A C-terminal valine marks one edge of the binding site on the target, a HIRAN domain-containing protein from an unclassified Thioalkalivibrio. The site also takes in an exposed strand, a hydrophobic patch and several charged side chains.

The target sequence is: MPVNERWKVEIPAGYLIFEREFSIAGVQHYKDNFFKAVKKGNVEFRMQAEPGNRHDPNAIAILASRKSFFGRVEKKVGHVPAEIASQIADAKVGDKLVLRPKKLYISDDGFIDLKFDILGPEQLFEQYSTV

The starting design, a 94-residue minibinder, is: NDEEADEIEAELEAAAGAPDEEYLATLRRLPLKLIRLYTEMDEEEESSSSSSSDEERRRRQRLYYLYDFIRERIREYRRRRNRRNRNIYLLSRQ

Predicted complex (target, then binder):
């Protein structure tokens, strides 16, 4: 059975949607991590810069975290798309931005499409958008 | 709001014949107006349980289309700029 789920995450006061409904990059390479961390709707997501990534020093991992009996499980489940990560790096705003999960689709054959917004403080939007 | 979307479209049309630098400056300025508009629309959807009217749905679709259009144009510009910068770098090593 395909999975079709949506989050209803409120936007914090003073924040705007800097990027709308982008698909996580590379999630198919992290399926085991995805299914371990993204379960039962008690998951949180965060961005983590990967400056040591030899393929892309601007790479930004997306980590999924949930509470379990043994404490917190946190697994890398993909990346912010390279073009968005490049813009975040150029604007030097990465530590001020927040992921907002939007939609999860899982097909019958296990294809995963996980979509996010990126939110940022309104006062940083011009800095973000003009680089 | 149809008036704000009309203003955005008018600015895009006025900039369409302008030199690339002016066109890009217009594209970068317009996303703030648009981002505010659809952030407000998105917040209304998240906080409301009532169904939207057909007019509200069409307005949301129009705003999403304008946003995606502008974002894609800016992405194309960044791709071209990054290719130019990479080519200049590669040539400087010869």
């Amino acid at each position: 059975m395909p999975v079709n789920e949506r989050w209803k995450v409120e936007i914090p006061a003073g924040y705007l949607i800097f990027e709308r409904e982008f698909s996580i990059a590379g999630v198919q390479h992290y399926k085991d991590n995805f299914f371990k961390a993204v379960k039962k709707g008690n998951v949180e997501f965060r961005m983590q810069a990967e400056p040591g990534n030899r393929h892309d020093p601007n790479a930004i991992a997306i980590l999924a975290s949930r509470k379990s009996f043994f404490g917190r499980v946190e697994k890398k489940v993909g990346h912010v798309p390279a073009e968005i990560a490049s813009q975040i790096a150029d604007a030097k705003v990465g530590d001020k931005l927040v992921l907002r999960p939007k939609k999860l689709y899982i097909s019958d054959d296990g294809f995963i499409d996980l979509k996010f917004d990126i939110l940022g403080p309104e006062q940083l939007f011009e800095q973000y958008s003009t680089v | 709001n149809d008036e704000e979307a009309d203003e955005i479209e008018a600015e895009l049309e006025a900039a369409a014949g302008a030199p690339d630098e002016e066109y890009l400056a217009t594209l970068r300025r317009l996303p703030l107006k648009l981002i505010r508009l659809y952030t407000e629309m998105d917040e209304e959807e998240e906080s409301s349980s009532s169904s939207s009217s057909d007019e509200e749905r069409r307005r949301r679709q129009r705003l999403y289309y304008l946003y995606d259009f502008i974002r894609e144009r800016i992405r194309e510009y960044r791709r071209r700029r990054n290719r130019r910068n990479r080519n200049i770098y590669l040539l400087s090593r010869q």

All structures and binding effects described here are computed predictions, not measurements. At the start, binder helix 2 lies across target Ile11, Leu16, Ile17 and Phe125, while helix 3 runs from target Arg20 toward Glu83 and Asp90. Each step mutates the current lead, the best binder design so far.

Step 1 introduces p.Pro31Asn, and the variant seems, in prediction, to bind more strongly than the starting design. The proline rests against target Phe125, whereas the asparagine only grazes Phe125 and Ser129; binder Arg78 also gains packing against target Val131. The local contacts do not explain the gain, which may come from relieving helix 2 of a proline. The mutation is carried forward.

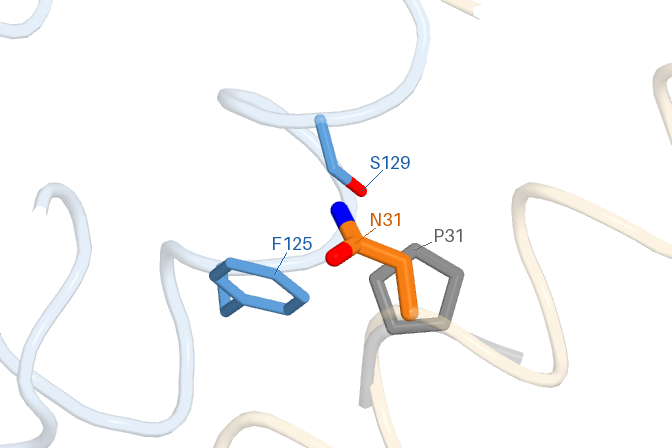
The p.Pro31Asn site, with the old side chain in gray, the new one in orange, and target Phe125 and Ser129 in blue. Here and below, any dashes link polar atoms that lie close in one sampled model; the text follows the consensus of the predictions, so the two can differ.

Step 2 pairs p.Arg28Lys with p.Arg81Val, and versus the current lead the pair is predicted to bind far worse. Binder Lys28 preserves the arginine's contacts with target Thr130, but Val81 gives up a salt bridge to target Asp90. That loss is the likelier cause, although neither mutation is tested alone.

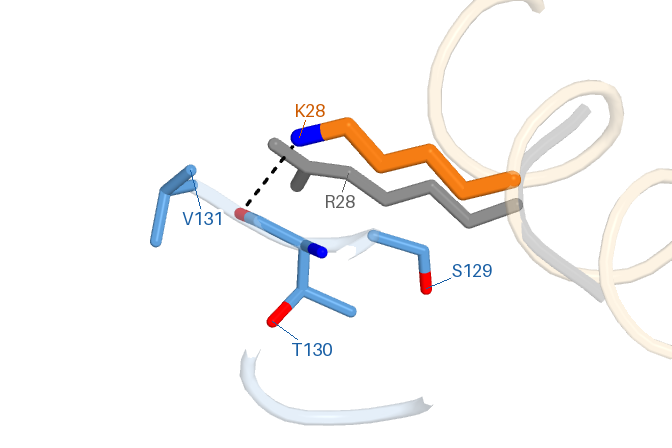
The p.Arg28Lys site with target Ser129, Thr130 and Val131.

In step 3, the p.Arg28Ala variant looks, as modelled, like a worse binder than the current lead. The arginine lies against target Thr130 and hydrogen-bonds to its backbone, while alanine scarcely reaches it. The position appears to need a long side chain.

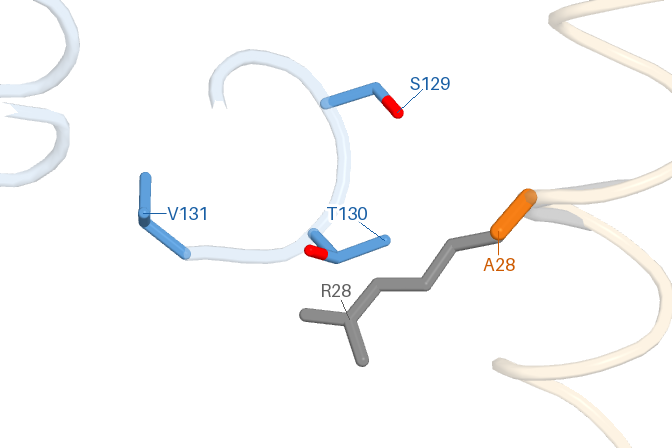
The p.Arg28Ala site with target Ser129, Thr130 and Val131.

In step 4, the computed effect of p.Arg28Gln, p.Arg78Thr and p.Arg79His on binding is strongly negative. Binder position 28 loses its hydrogen bond to target Thr130, and position 79 its salt bridge to target Glu83. Binder Arg78 engages target Ser86, Gln87, Asp90 and Val131, of which threonine reaches only Val131. Withdrawing positive charge from this acidic region plausibly accounts for the decline.

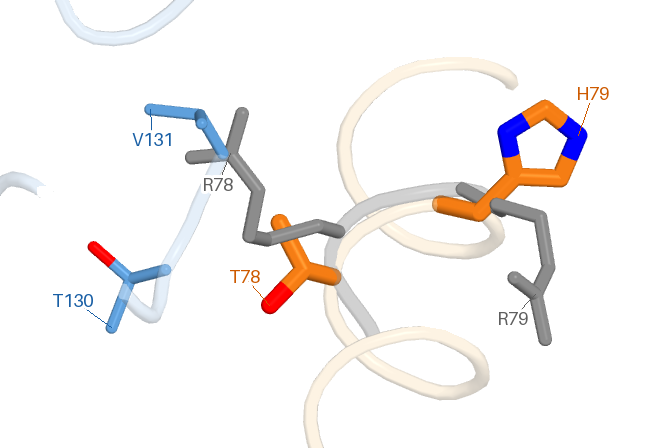
The p.Arg78Thr and p.Arg79His sites with target Thr130 and Val131, the old binder overlaid on the new pose.

If we introduce p.Arg71Lys and p.Arg78Val in step 5, the prediction is much looser binding. Binder Lys71 still pairs with target Glu19, but Val78 keeps only the packing on target Val131, and binder Glu72 now sits near the like-charged target Glu83. The missing polar contacts of Arg78 are the probable cause.

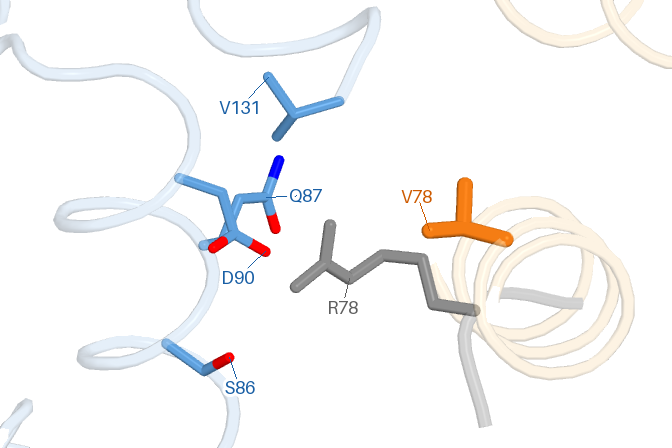
The p.Arg78Val site with target Ser86, Gln87, Asp90 and Val131.

Step 6 combines p.Arg28Gln, p.Thr39Tyr and p.Arg75Asn, and the modelled variant seems to bind far less strongly than the current lead. The original residues contact target Thr130, the Ile11/Leu16/Ile17 patch and the Glu19/Glu83/Gln87 group, respectively. The variant cannot be placed reliably, so crowding of the patch by tyrosine remains a conjecture.

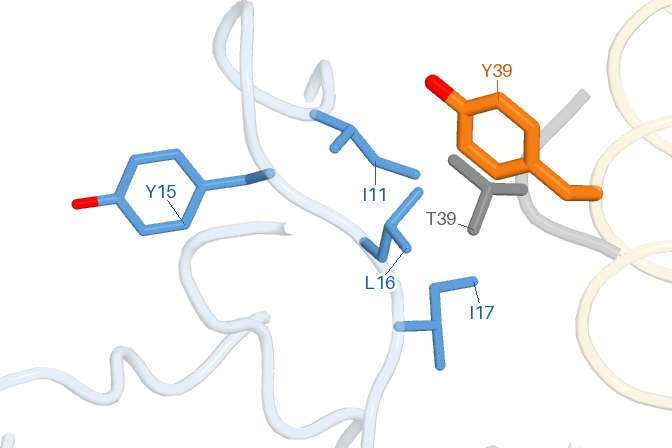
The p.Thr39Tyr site with target Ile11, Tyr15, Leu16 and Ile17.

Step 7 brings p.Arg36Asn, p.Glu43Lys and p.Arg78Glu, which versus the current lead are predicted to bind far worse. No dependable binding geometry emerges. The mutations remove the arginines that pair with target Glu122 and Asp90, and glutamate at binder position 78 could repel the latter.

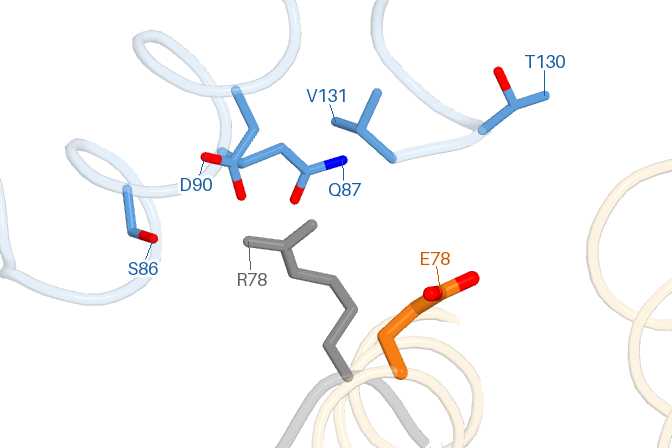
The p.Arg78Glu site with target Ser86, Gln87, Asp90 and Val131.

In step 8, the variant with p.Arg36Lys and p.Glu46Asp looks, in prediction, like neither a better nor a worse binder than the current lead. Both mutations conserve charge, and the respective salt bridges to target Glu122 and Arg100 survive, which may explain the tie. Neither mutation is retained.

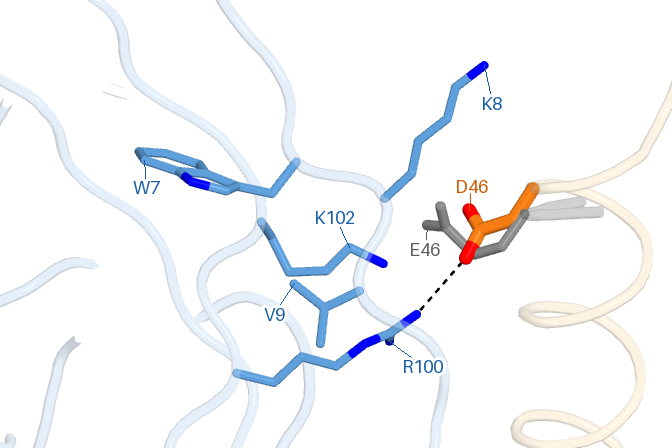
The p.Glu46Asp site with target Lys8, Arg100 and Lys102.

In step 9, the predicted effect of p.Ile35Asp on binding is strongly negative. The isoleucine nestles among target Leu16, Ile17 and Phe125, whereas the aspartate variant finds no trustworthy placement. A short, negatively charged side chain is probably costly to bury against this nonpolar surface.

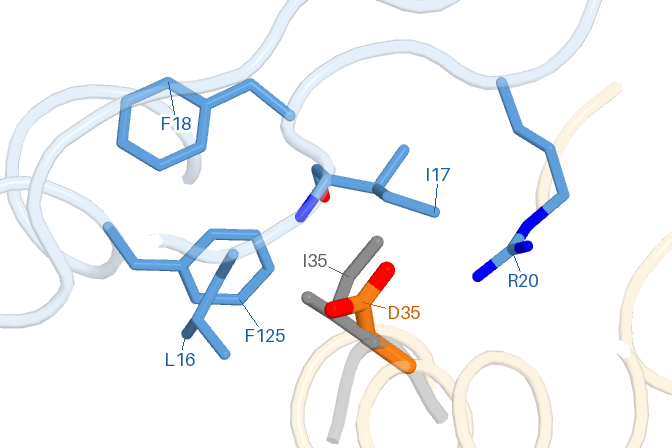
The p.Ile35Asp site with target Leu16, Ile17 and Phe125.

If we introduce p.Ile35Arg and p.Arg75Gln in step 10, we see steady computed binding. Binder Arg35 keeps the packing on target Phe125 and adds hydrogen bonds to the backbone of Ile17 and Phe18. Binder Gln75 still bonds to target Gln87 but lacks the salt bridge to Glu19. Gain and loss may cancel, and the lead is unchanged.

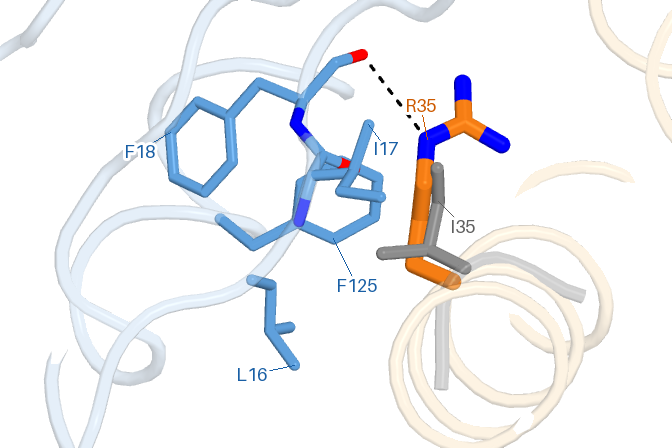
The p.Ile35Arg site with target Leu16, Ile17, Phe18 and Phe125.

Step 11 combines p.Glu43Ser, p.Arg75Gln and p.Arg78Asp, and the variant seems, in prediction, to bind far less strongly than the current lead. Binder position 43 stays marginal, Gln75 has no lasting contact, and Asp78 merely brushes target Thr130 and Val131. Binder Arg79 also parts from target Glu83, suggesting that helix 3 loses its hold on the acidic region.

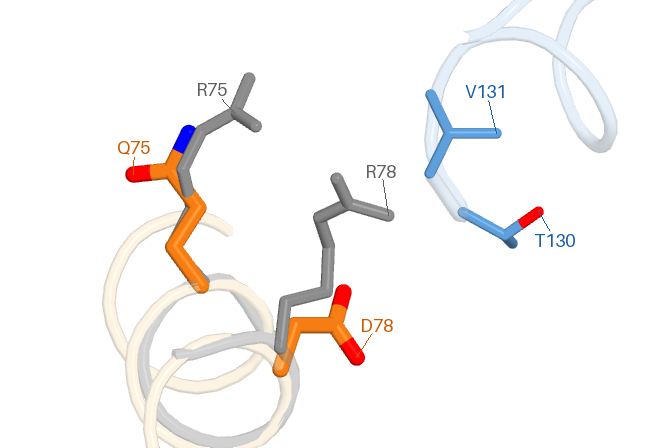
The p.Arg78Asp and p.Arg75Gln sites with target Thr130 and Val131, the old binder overlaid on the new pose.

Step 12 introduces p.Arg36His, which versus the current lead is predicted to bind about equally well. Histidine lies against target Leu16 and Glu122 without the arginine's salt bridge, so that ion pair appears dispensable. The lead keeps Arg36.

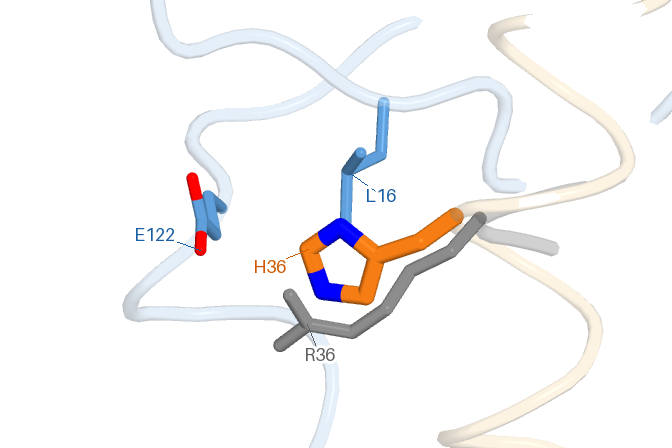
The p.Arg36His site with target Leu16 and Glu122.

In step 13, the variant with p.Arg36Ser, p.Ser48Tyr and p.Arg78Leu looks, as modelled, like a far worse binder than the current lead. Its placement is too uncertain to assign contacts. Binder Ser48 has no stable partner in the lead and Arg36 tolerates other replacements, so suspicion falls on Leu78, which cannot pair with target Asp90.

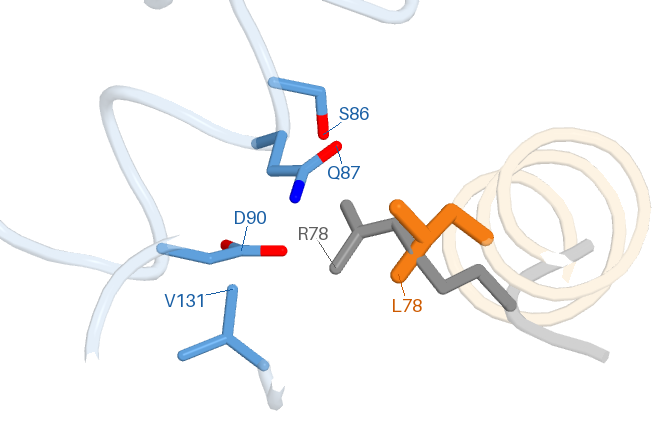
The p.Arg78Leu site with target Ser86, Gln87, Asp90 and Val131.

In step 14, the computed effect of p.Glu46Thr and p.Tyr64Ser on binding is strongly positive. Binder Thr46 trades a salt bridge with target Arg100 for a hydrogen bond, and packs against Glu10 as well as Lys8. Binder Ser64 hydrogen-bonds to target Arg20, on which the tyrosine only leans. New hydrogen bonds also join the binder's Ser48 backbone to target Lys8, and binder Tyr67 to the target backbone at Ile17 and Glu19. Small hydroxyl side chains may permit a closer fit, though their separate contributions are unknown. Both mutations are carried forward.

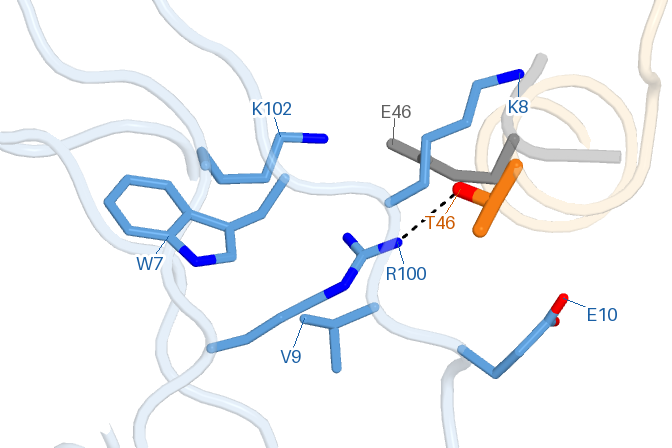
The p.Glu46Thr site with target Lys8, Glu10 and Arg100.

If we introduce p.Arg28Lys, p.Ile35Thr and p.Tyr67Ile in step 15, the prediction is tighter binding. Binder Lys28 still packs against target Thr130, without the hydrogen bond, and Thr35 stays on target Leu16 and Phe125. Binder Ile67 gives up the tyrosine's bonds to the target strand, while binder Arg71 leaves target Glu19 and bonds to the Ile17 backbone. The mutated residues mostly lose contacts, so the benefit may lie in this rearrangement. All three mutations are carried forward.

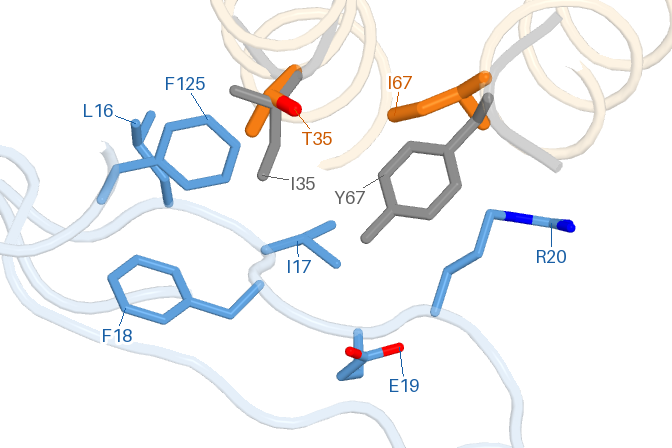
The p.Ile35Thr and p.Tyr67Ile sites with target Leu16 through Arg20 and Phe125.

Step 16 pairs p.Arg71Lys with p.Arg75Glu, and the modelled variant seems to bind far less strongly than the current lead. Binder Arg71 bonds to the backbone of target Ile17 and Phe18, and Arg75 pairs with target Glu19; neither replacement holds a contact. Lysine lacks arginine's branched array of donors and glutamate faces an acidic surface, so both may contribute.

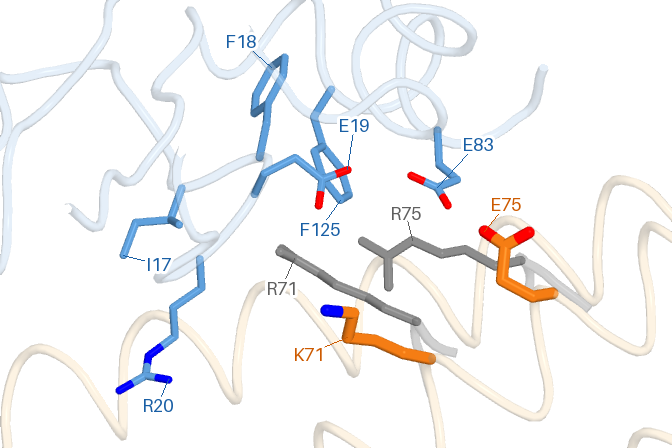
The p.Arg71Lys and p.Arg75Glu sites with target Ile17, Phe18, Glu19 and Glu83.

Step 17 pairs p.Arg36Lys with p.Asp42Tyr, and versus the current lead the pair is predicted to bind worse. Binder Lys36 maintains the salt bridge to target Glu122, but Tyr42 only skims target Arg100 and Lys102, with which the aspartate forms ion pairs. Since Lys36 is tolerated in step 8, the lost carboxylate is the likelier cause.

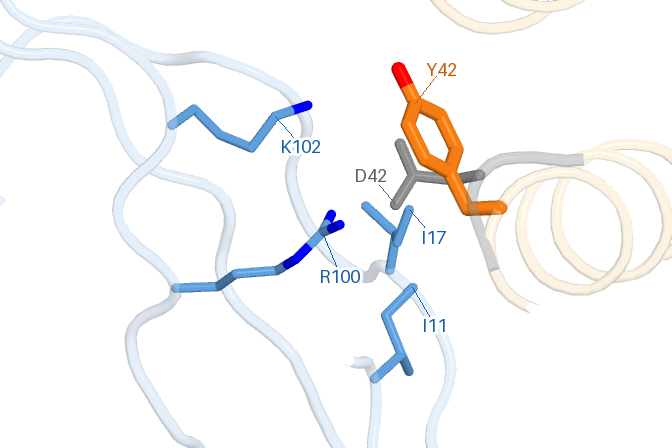
The p.Asp42Tyr site with target Ile11, Ile17, Arg100 and Lys102.

In step 18, the variant with p.Tyr38Gln and p.Thr39Ile looks, in prediction, like a worse binder than the current lead. Binder Gln38 keeps target Ile17 but loses Arg20. Binder Ile39 covers the same patch as threonine without its hydrogen bond to the target Ile17 backbone, and binder Asp42 separates from target Lys102. Packing alone apparently cannot replace these polar contacts.

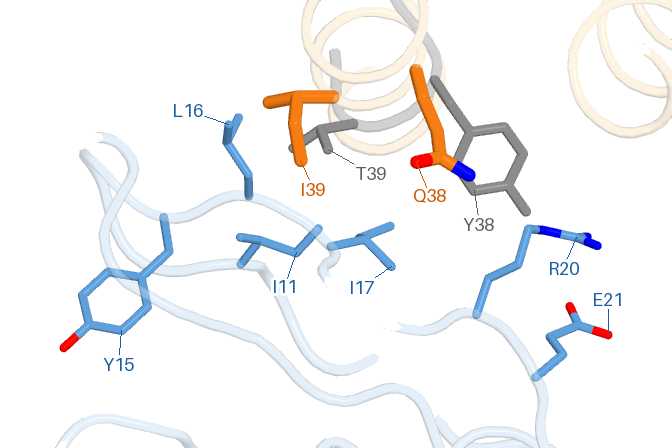
The p.Thr39Ile and p.Tyr38Gln sites with target Ile11, Leu16, Ile17 and Arg20.

In step 19, the computed effect of p.Glu45Ala, p.Thr46Val and p.Asp54Pro on binding is about neutral. Binder positions 45 and 54 have little or no target contact before or after. Binder Val46 keeps the packing on target Lys8 and Glu10 without the hydrogen bond to Arg100, suggesting that shape matters more here than the hydroxyl. None of the mutations is retained.

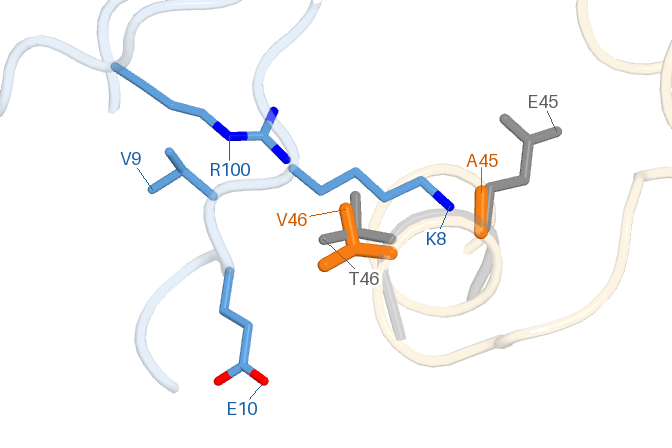
The p.Thr46Val and p.Glu45Ala sites with target Lys8, Val9, Glu10 and Arg100.

The best design overall is the lead from step 15, carrying p.Arg28Lys, p.Pro31Asn, p.Ile35Thr, p.Glu46Thr, p.Tyr64Ser and p.Tyr67Ile. It is predicted to bind far better than the starting design, with a confidently modelled interface.

Its sequence is: NDEEADEIEAELEAAAGAPDEEYLATLKRLNLKLTRLYTEMDEEETSSSSSSSDEERRRRQRLSYLIDFIRERIREYRRRRNRRNRNIYLLSRQ

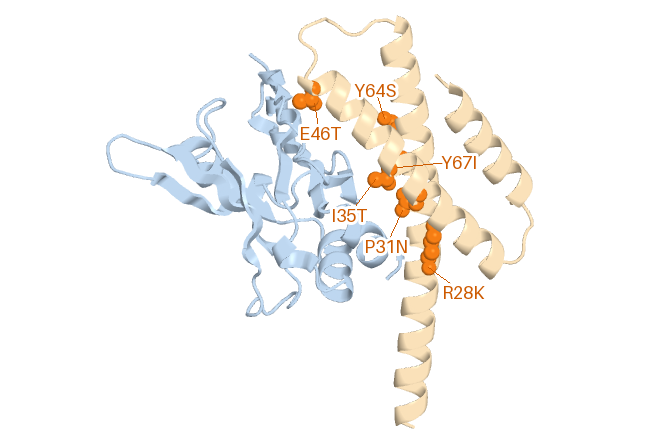
The final complex, with the target in pale blue, the binder in pale orange, and side chains that differ from the start as orange spheres.

Against this target, the predictions favor a row of arginines at binder positions 71, 75, 78, 79 and 81, serving target Glu19, Glu83 and Asp90 and the backbone of the strand and terminal valine. Binder Arg78 is the most consistently implicated: every variant lacking it fares far worse, although it is never mutated alone. Along helix 2, they favor a long basic residue at 28, asparagine over proline at 31, and a side chain at 35 that can pack on target Phe125. Binder Tyr38 and Thr39 appear useful for combining packing with hydrogen bonds, and Asp42 for meeting target Arg100 and Lys102. Compact residues at binder positions 46 and 64 are favored as a pair, while 36, 45 and 54 appear permissive. The predictions disfavor alanine at 28 and aspartate at 35 and, on the evidence of combined mutations, tyrosine at 42 and acidic side chains at 75 or 78.